# Fitting a minibinder to a charged, partly hydrophobic face of a DsbA family protein

A protein surface that mixes exposed hydrocarbon with carboxylates poses two problems at once. A binder has to cover the nonpolar side chains closely enough to exclude water, while leaving the neighboring acids either solvated or paired. The site studied here, on a DsbA family protein from Streptomyces bluensis, was a mostly helical surface of this kind, and the binder was a 70-residue minibinder.

Target sequence: MSDSSPARPAAVVLDVWCELQCPDCRSALADLSALRARYGDRLEVRLRHFPLEKHKHAFAAAQAAEEAAEQGKAWPYVEAVLGRVEELGREGEPLLIDVARELGLDAGEFDTALIDGRHILIVDADQAEGKAIGVTGTPTYVIGGERLDGGKSQEGLRERIEEIADRLLAEGASGS

Starting binder sequence: QLTREERRAAGLRRQAERYRELARRAGGDDFDPAKFSLDDIDSQEAFLEFLREVARIRRAQDPDWRPERQ

A model of the two together, with the target as the first chain:
Amino acid sequence: MSDSSPARPAAVVLDVWCELQCPDCRSALADLSALRARYGDRLEVRLRHFPLEKHKHAFAAAQAAEEAAEQGKAWPYVEAVLGRVEELGREGEPLLIDVARELGLDAGEFDTALIDGRHILIVDADQAEGKAIGVTGTPTYVIGGERLDGGKSQEGLRERIEEIADRLLAEGASGS
Amino acid sequence: QLTREERRAAGLRRQAERYRELARRAGGDDFDPAKFSLDDIDSQEAFLEFLREVARIRRAQDPDWRPERQ
């Protein structure tokens, strides 16, 4: 989902390691929305998969998010599933398919994608990269080389992310 | 008519076959067909083990190789 606006300096990247059965990732949505609204194209928020083993349906939900991205509705899908995180825990894959249908996605292709393994490698690779950089819970934010753990508390994290983003954008504008 | 689990195994084997061909093309003398049997691919765990060997081959030729989203 890229903006076709005129050429700009490179965007600051915020990686967010998360998974869709995590209530703390649901709680993070408001801050992520505020960050996207504040920075627009100057901040790229990338969702990185980190399915926690204790959450039975998190890996399938990550595959579902990849299929939603393939069909052009990644963020709406992630928001919808996180909004129903308790239902995901109880119902599993049927919920994932229901959300796809409600968003107008191709539910038949979605069902096939959840079982044929087409997205397993991408999800596994994100999880492995997260582990390699020290991610142990979700959500975890990475910006400007700094890792911020949101799984224990969200307090102050948006402000810290803004401080880092503002600094990086100022450095890019000065040509440092 | 195939059950959901049988469809899963068949799908995983089709994906594994695609990745095996990529590894064969990339691996040259390092490609060992005995390490890439499709018959053992009947679960997500078996598939992930298979893919780790594919990645090993690919990164031997391109250390920065990463899976693509498609």

All structures and binding changes described here were predictions of a computational model, not experimental observations.

At the start, binder helix 1 ran past target I115, G117 and R118, with its R4 and R7 paired to target acids. Helix 2 lay on target I120 and L121, and the C-terminal loop reached target I122, A125, E66 and E129. Each mutant was made from and compared with the parent, meaning the best design up to that point. Replacements always refer to the binder.

## The two helices and the flanking salt bridges

The first mutant combined Q44R and L48A in helix 2. Q44 had rested on target F59 and I120, and L48 on target I120 and D124. The modelled interaction got weaker, and the starting design remained the parent. No reliable binding geometry emerged, so new contacts could not be assigned. Alanine may have left I120 less covered, or arginine may have suited that nonpolar spot poorly, but the two effects could not be separated.

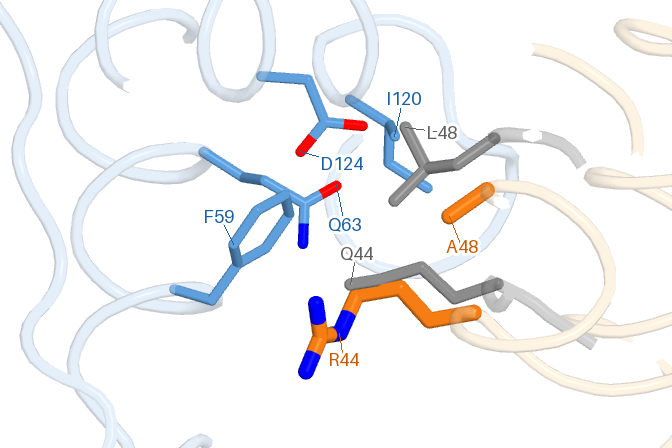
Q44R and L48A beside target F59, Q63, I120 and D124, with old side chains in gray, new ones in orange and target residues in blue. Throughout, dashed lines are the polar contacts of just the one model drawn; the text counts only contacts that most of the models share.

The next mutant carried R4V, R8A, Q15N and Q44L. R4 had formed salt bridges with target E93 and D111 and, like R8, had leaned on target I115. Q15 had touched target G117 and R118, and Q44 target F59 and I120. This was a much poorer predicted binder, with no dependable placement on the target. Removing two arginines took away both positive charge and the long aliphatic stems that covered I115, a plausible cost, although no single replacement could be blamed.

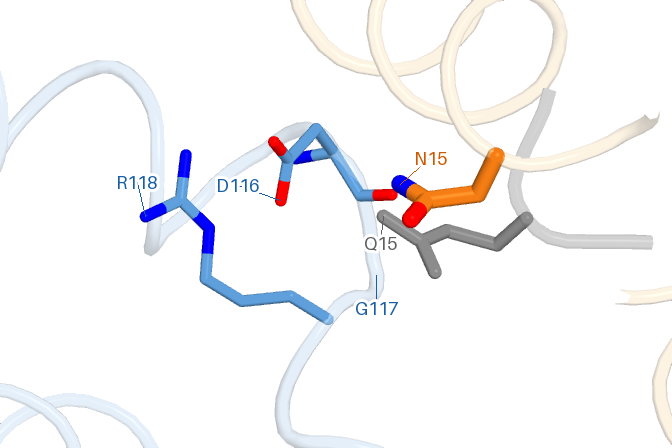
Q15N near target D116, G117 and R118, with the mutant overlaid on the parent's pose.

R4I, Q15N, L51F and R69Y were then made together. Besides the R4 salt bridges and the Q15 contacts, this set involved L51, which sat on target L121, and R69, which paired with target E66 and touched target I122. The combination was predicted to destabilize the complex greatly, and the binder's position became uncertain. Neither isoleucine nor tyrosine can form a salt bridge, so ion pairs at both ends of the binder were given up. The bulkier F51 might also have crowded L121.

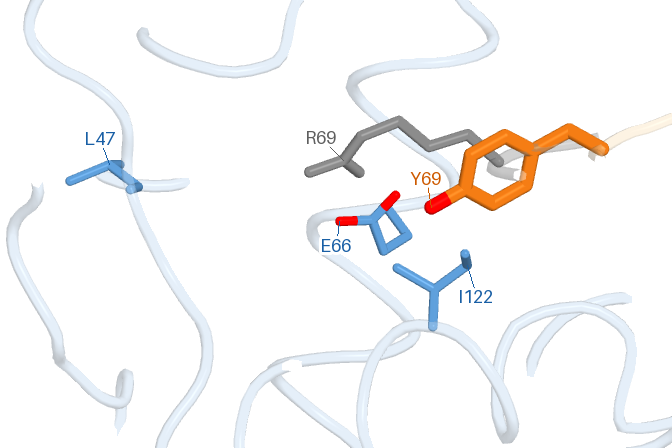
R69Y near target L47, E66 and I122, with the mutant superimposed on the parent's pose.

Another mutant combined G11D, Q44R, P67E and E68K. G11 had only grazed target D116, and E68 target I122. Q44 had lain on target F59 and I120, while P67 had nestled against target L121, I122 and A125. The set was computed to be highly unfavorable and gave no trustworthy pose. It put one carboxylate near D116 and another in place of a proline on a nonpolar patch, either of which could have contributed.

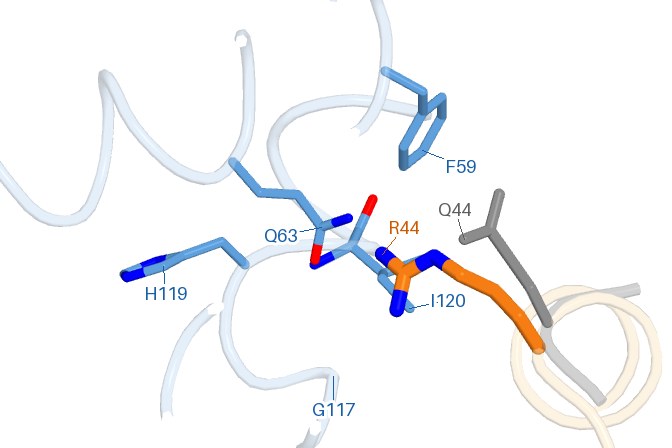
Q44R near target F59, Q63, G117, H119 and I120, with the mutant placed on the parent's pose.

R4E, Q44I, F47Y and R69Y came next. R4 and R69 had supplied salt bridges to the target's acids, and Q44 and F47 had both contacted target I120. The modelled interaction got far weaker, again without a well-defined arrangement, so the starting design was still the parent. Glutamate at position 4 would be expected to repel target E93 and D111. Every mutant lacking R4 had fared very badly, which suggested that its charge mattered, but each had carried other replacements too.

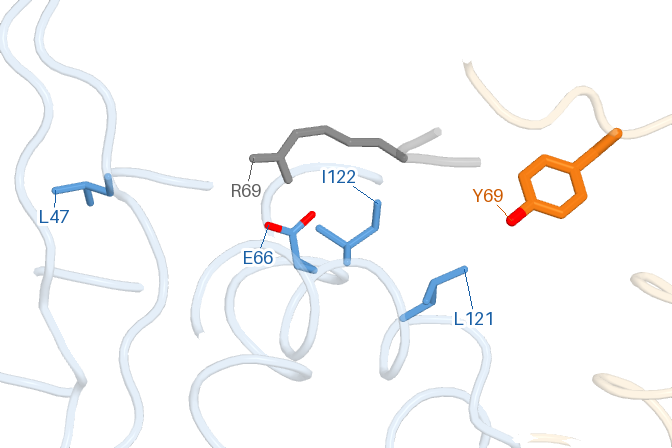
R69Y beside target L47, E66, L121 and I122, with the mutant overlaid on the parent's pose.

## The regions around target D116 and I122

L12M and E68R altered two residues at the fringe of the interface. L12 had brushed target D116, G117 and I120, and E68 had brushed target I122. The pair was computed to be favorable, and this mutant became the parent. M12 lightly touched target I115 and D116, and R68 remained in marginal contact with I122. Elsewhere, binder L51 gained target I120, while Q44 lost target F59 and L48 lost target I120. Exchanging an acid for a base near an acidic surface may have helped, but these light contacts did not explain the gain or show which replacement produced it.

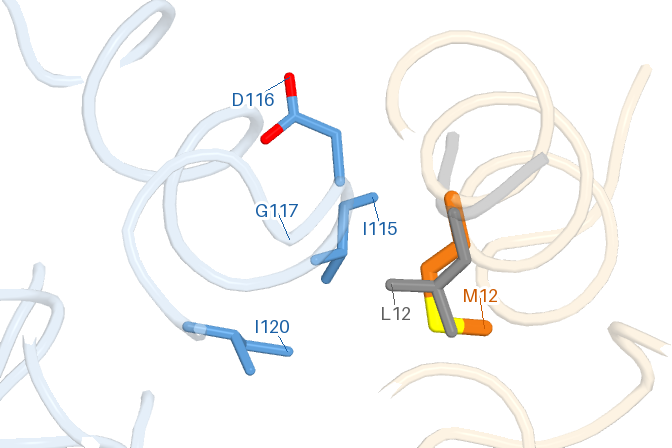
L12M beside target I115, D116, G117 and I120.

Q15T was tested alone in helix 1, where the glutamine of the new parent lay against target R118. It was predicted to stabilize the complex and was carried forward. T15 made a hydrogen bond to the backbone of target D116. Binder M12 settled onto D116, A55 reached target L121, and R68 formed a salt bridge with target E66. Meanwhile R69 released E66 and I122, and Q44 left I120. Threonine holds its hydroxyl close to the helix, which probably suited a short approach to the target backbone. Asparagine had appeared here only among other replacements, so its own effect remained unknown.

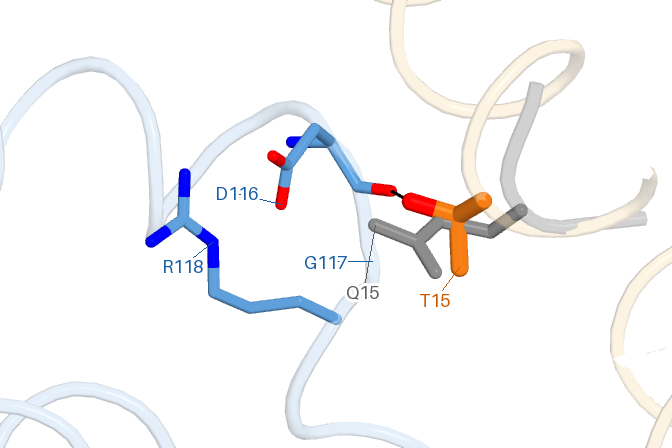
Q15T next to target D116, G117 and R118.

## The surface around target L121

R59F replaced a helix 2 arginine that had only just reached target A125. The mutant was a poorer predicted binder and was set aside. F59 of the binder found no persistent partner, although Y19 gained a hydrogen bond to the backbone of target R118. The arginine may have offered useful electrostatic attraction toward nearby target E129, whereas the ring had nothing to bury itself against.

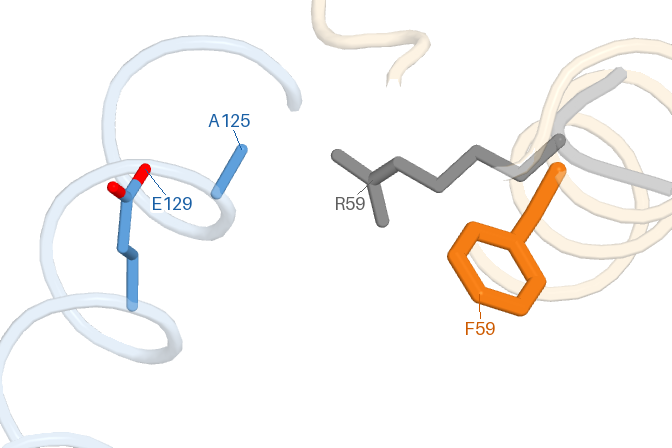
R59F near target A125 and E129.

In the C-terminal loop, W65H exchanged a tryptophan that lay on target L121. This single replacement was computed to be strongly unfavorable, and the model no longer placed the binder with confidence. Histidine is smaller and more polar than tryptophan. The broad indole was probably needed to cover the leucine, and may also have held the loop in shape.

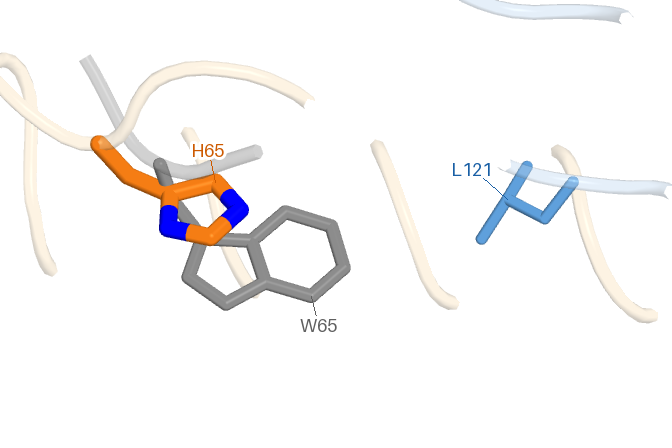
W65H at target L121, with the mutant superimposed on the parent's pose.

Y19I changed another aromatic neighbor of target L121, this one in helix 1. The modelled interaction got weaker, and the parent was kept. I19 made no lasting contact with the target. Binder R8 gained a salt bridge to target E93 and a hydrogen bond to the backbone of target L114, and Q44 returned to target I120, but these did not compensate. Isoleucine is nonpolar but probably lacked the reach of tyrosine.

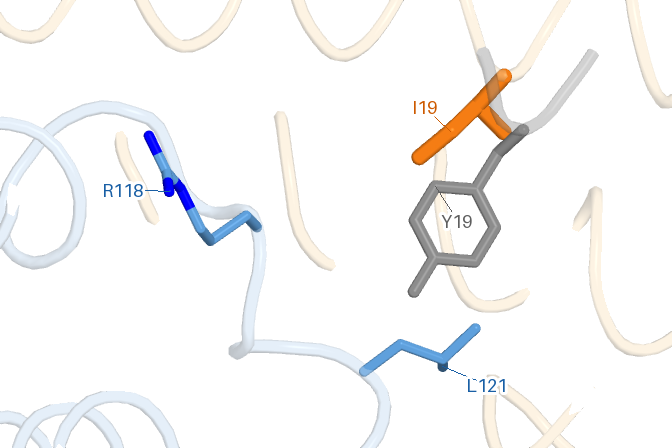
Y19I beside target R118 and L121.

A55D introduced an acid where a helix 2 alanine touched target L121. Predicted binding was essentially unchanged, and the replacement was not adopted. D55 kept the contact with L121. The position probably lay near enough to the rim for the carboxylate to stay in water.

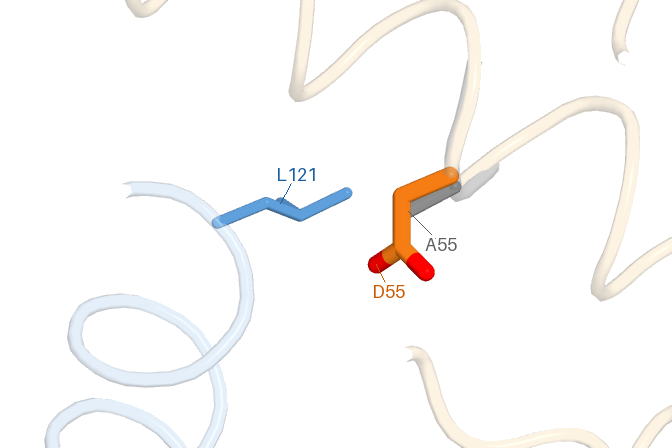
A55D against target L121.

## Helix 2 and its adjoining loops

F47L reduced the size of a side chain that lay across target G117 and I120. The result was a better predicted binder, which became the parent. L47 kept both contacts, and binder L48 regained I120, although Y19 lost its contact with target L121. Glycine has no side chain and allows close approach, so a leucine may have let the helix sit more snugly than the rigid ring did while keeping the contact nonpolar.

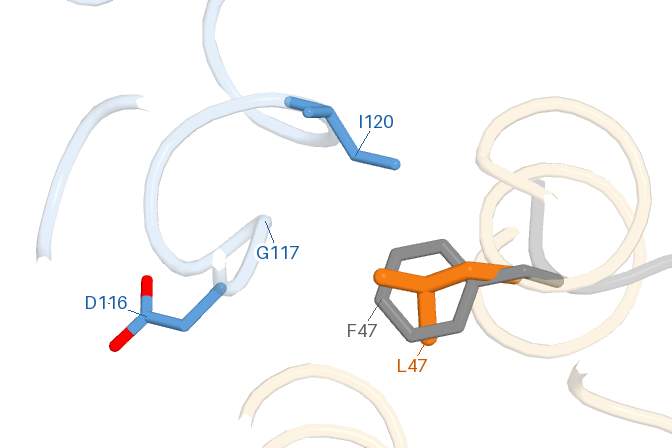
F47L beside target D116, G117 and I120.

The following mutant combined K35R and D42N, in the loop between the helices, with I57F and Q61H in helix 2. None of the original residues had touched the target consistently. The modelled interaction got stronger, and all four replacements were carried forward. The new side chains also stayed clear of the target, while Y19 returned to target L121. Direct contacts at these positions did not explain the gain. Removal of a negative charge or a better-supported binder fold were possible reasons.

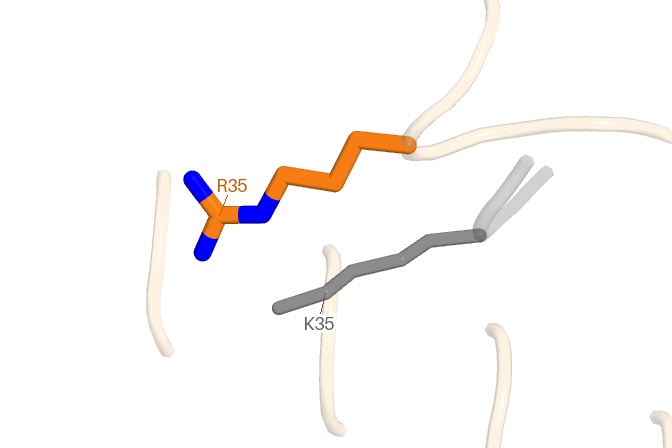
K35R, with no target residue close enough to be drawn.

L48M and W65Y were made together. L48 had contacted target I120 and D124, and W65 target L121. They were predicted to destabilize the complex substantially, and the parent was retained. M48 lay on target F59 and I120, but Y65 scarcely reached L121. Binder P67 came away from L121 and I122, and R68 from I122. This loosening of the loop, together with the earlier W65H result, suggested that smaller rings could not stand in for tryptophan, though methionine might have shared the cost.

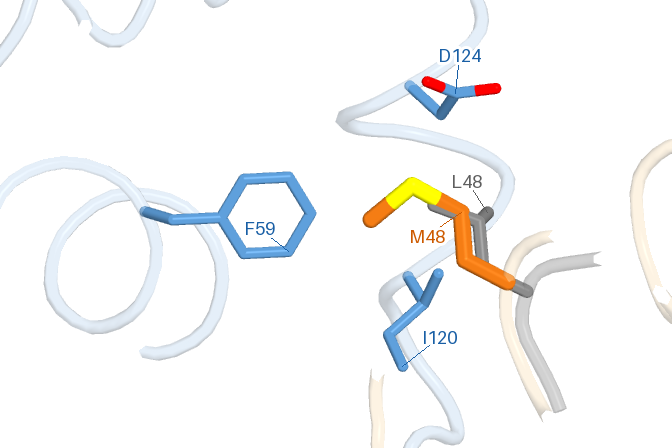
L48M near target F59, I120 and D124.

L47H was paired with R69N. L47 had covered target G117 and I120, whereas R69 no longer had a regular partner. The mutant was a far poorer predicted binder and was not kept. The binder shifted on the target, H47 only skimmed target D116, G117 and I120, and both Q44 and L48 lost I120. N69 made no stable contact. A polar ring in a close nonpolar fit was the likelier cause, although loss of the arginine's charge could not be excluded.

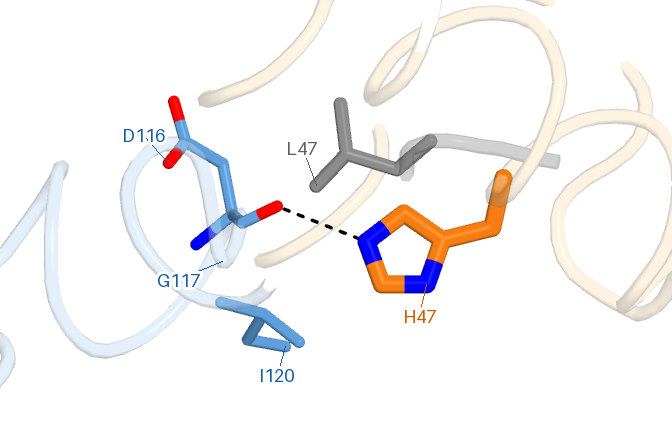
L47H near target D116, G117 and I120, with the parent binder overlaid on the mutant's pose.

## What this target asked of a binder

The best design carried L12M, Q15T, K35R, D42N, F47L, I57F, Q61H and E68R. It was a far better predicted binder than the starting design, and its interface was modelled with confidence.

Final binder sequence: QLTREERRAAGMRRTAERYRELARRAGGDDFDPARFSLDDINSQEALLEFLREVARFRRAHDPDWRPRRQ

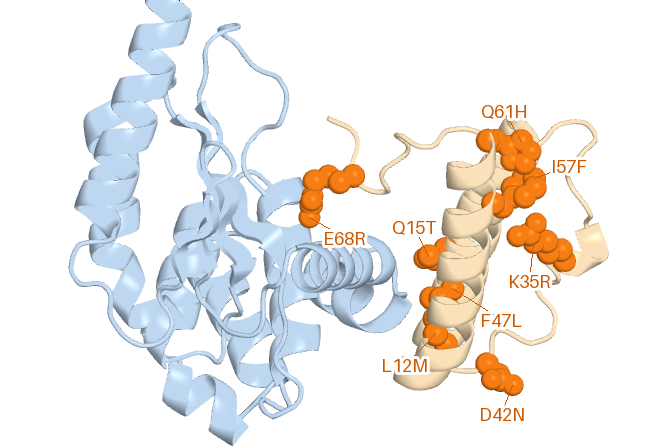
The final complex, with the target in pale blue, the binder in pale orange and side chains that differ from the start as orange spheres.

The predictions favored a nonpolar center over target G117, I120, L121 and I122. Binder L47, L48 and L51 covered I120, with leucine preferred to phenylalanine at position 47. Y19, L51, A55, W65 and P67 surrounded L121, where the large aromatics at positions 19 and 65 outperformed the smaller side chains tried. Beside this center, the short hydroxyl side chain of T15 suited the backbone of target D116.

Around the rim, the favored design met acids with arginines. Binder R4 paired with target E93 and D111, R7 with D111, R52 with D124, R66 with E129, and R68 with E66 and D126, although R68 also lay near the like charge of target R48. The stems of binder R4, R7 and R8 covered target I115.

The predictions argued against shrinking binder W65 or Y19 and against trading R59 for a ring with no partner. Less directly, since the evidence came from combined replacements, they also argued against removing the charge at position 4 or putting polar side chains at positions 47 and 67.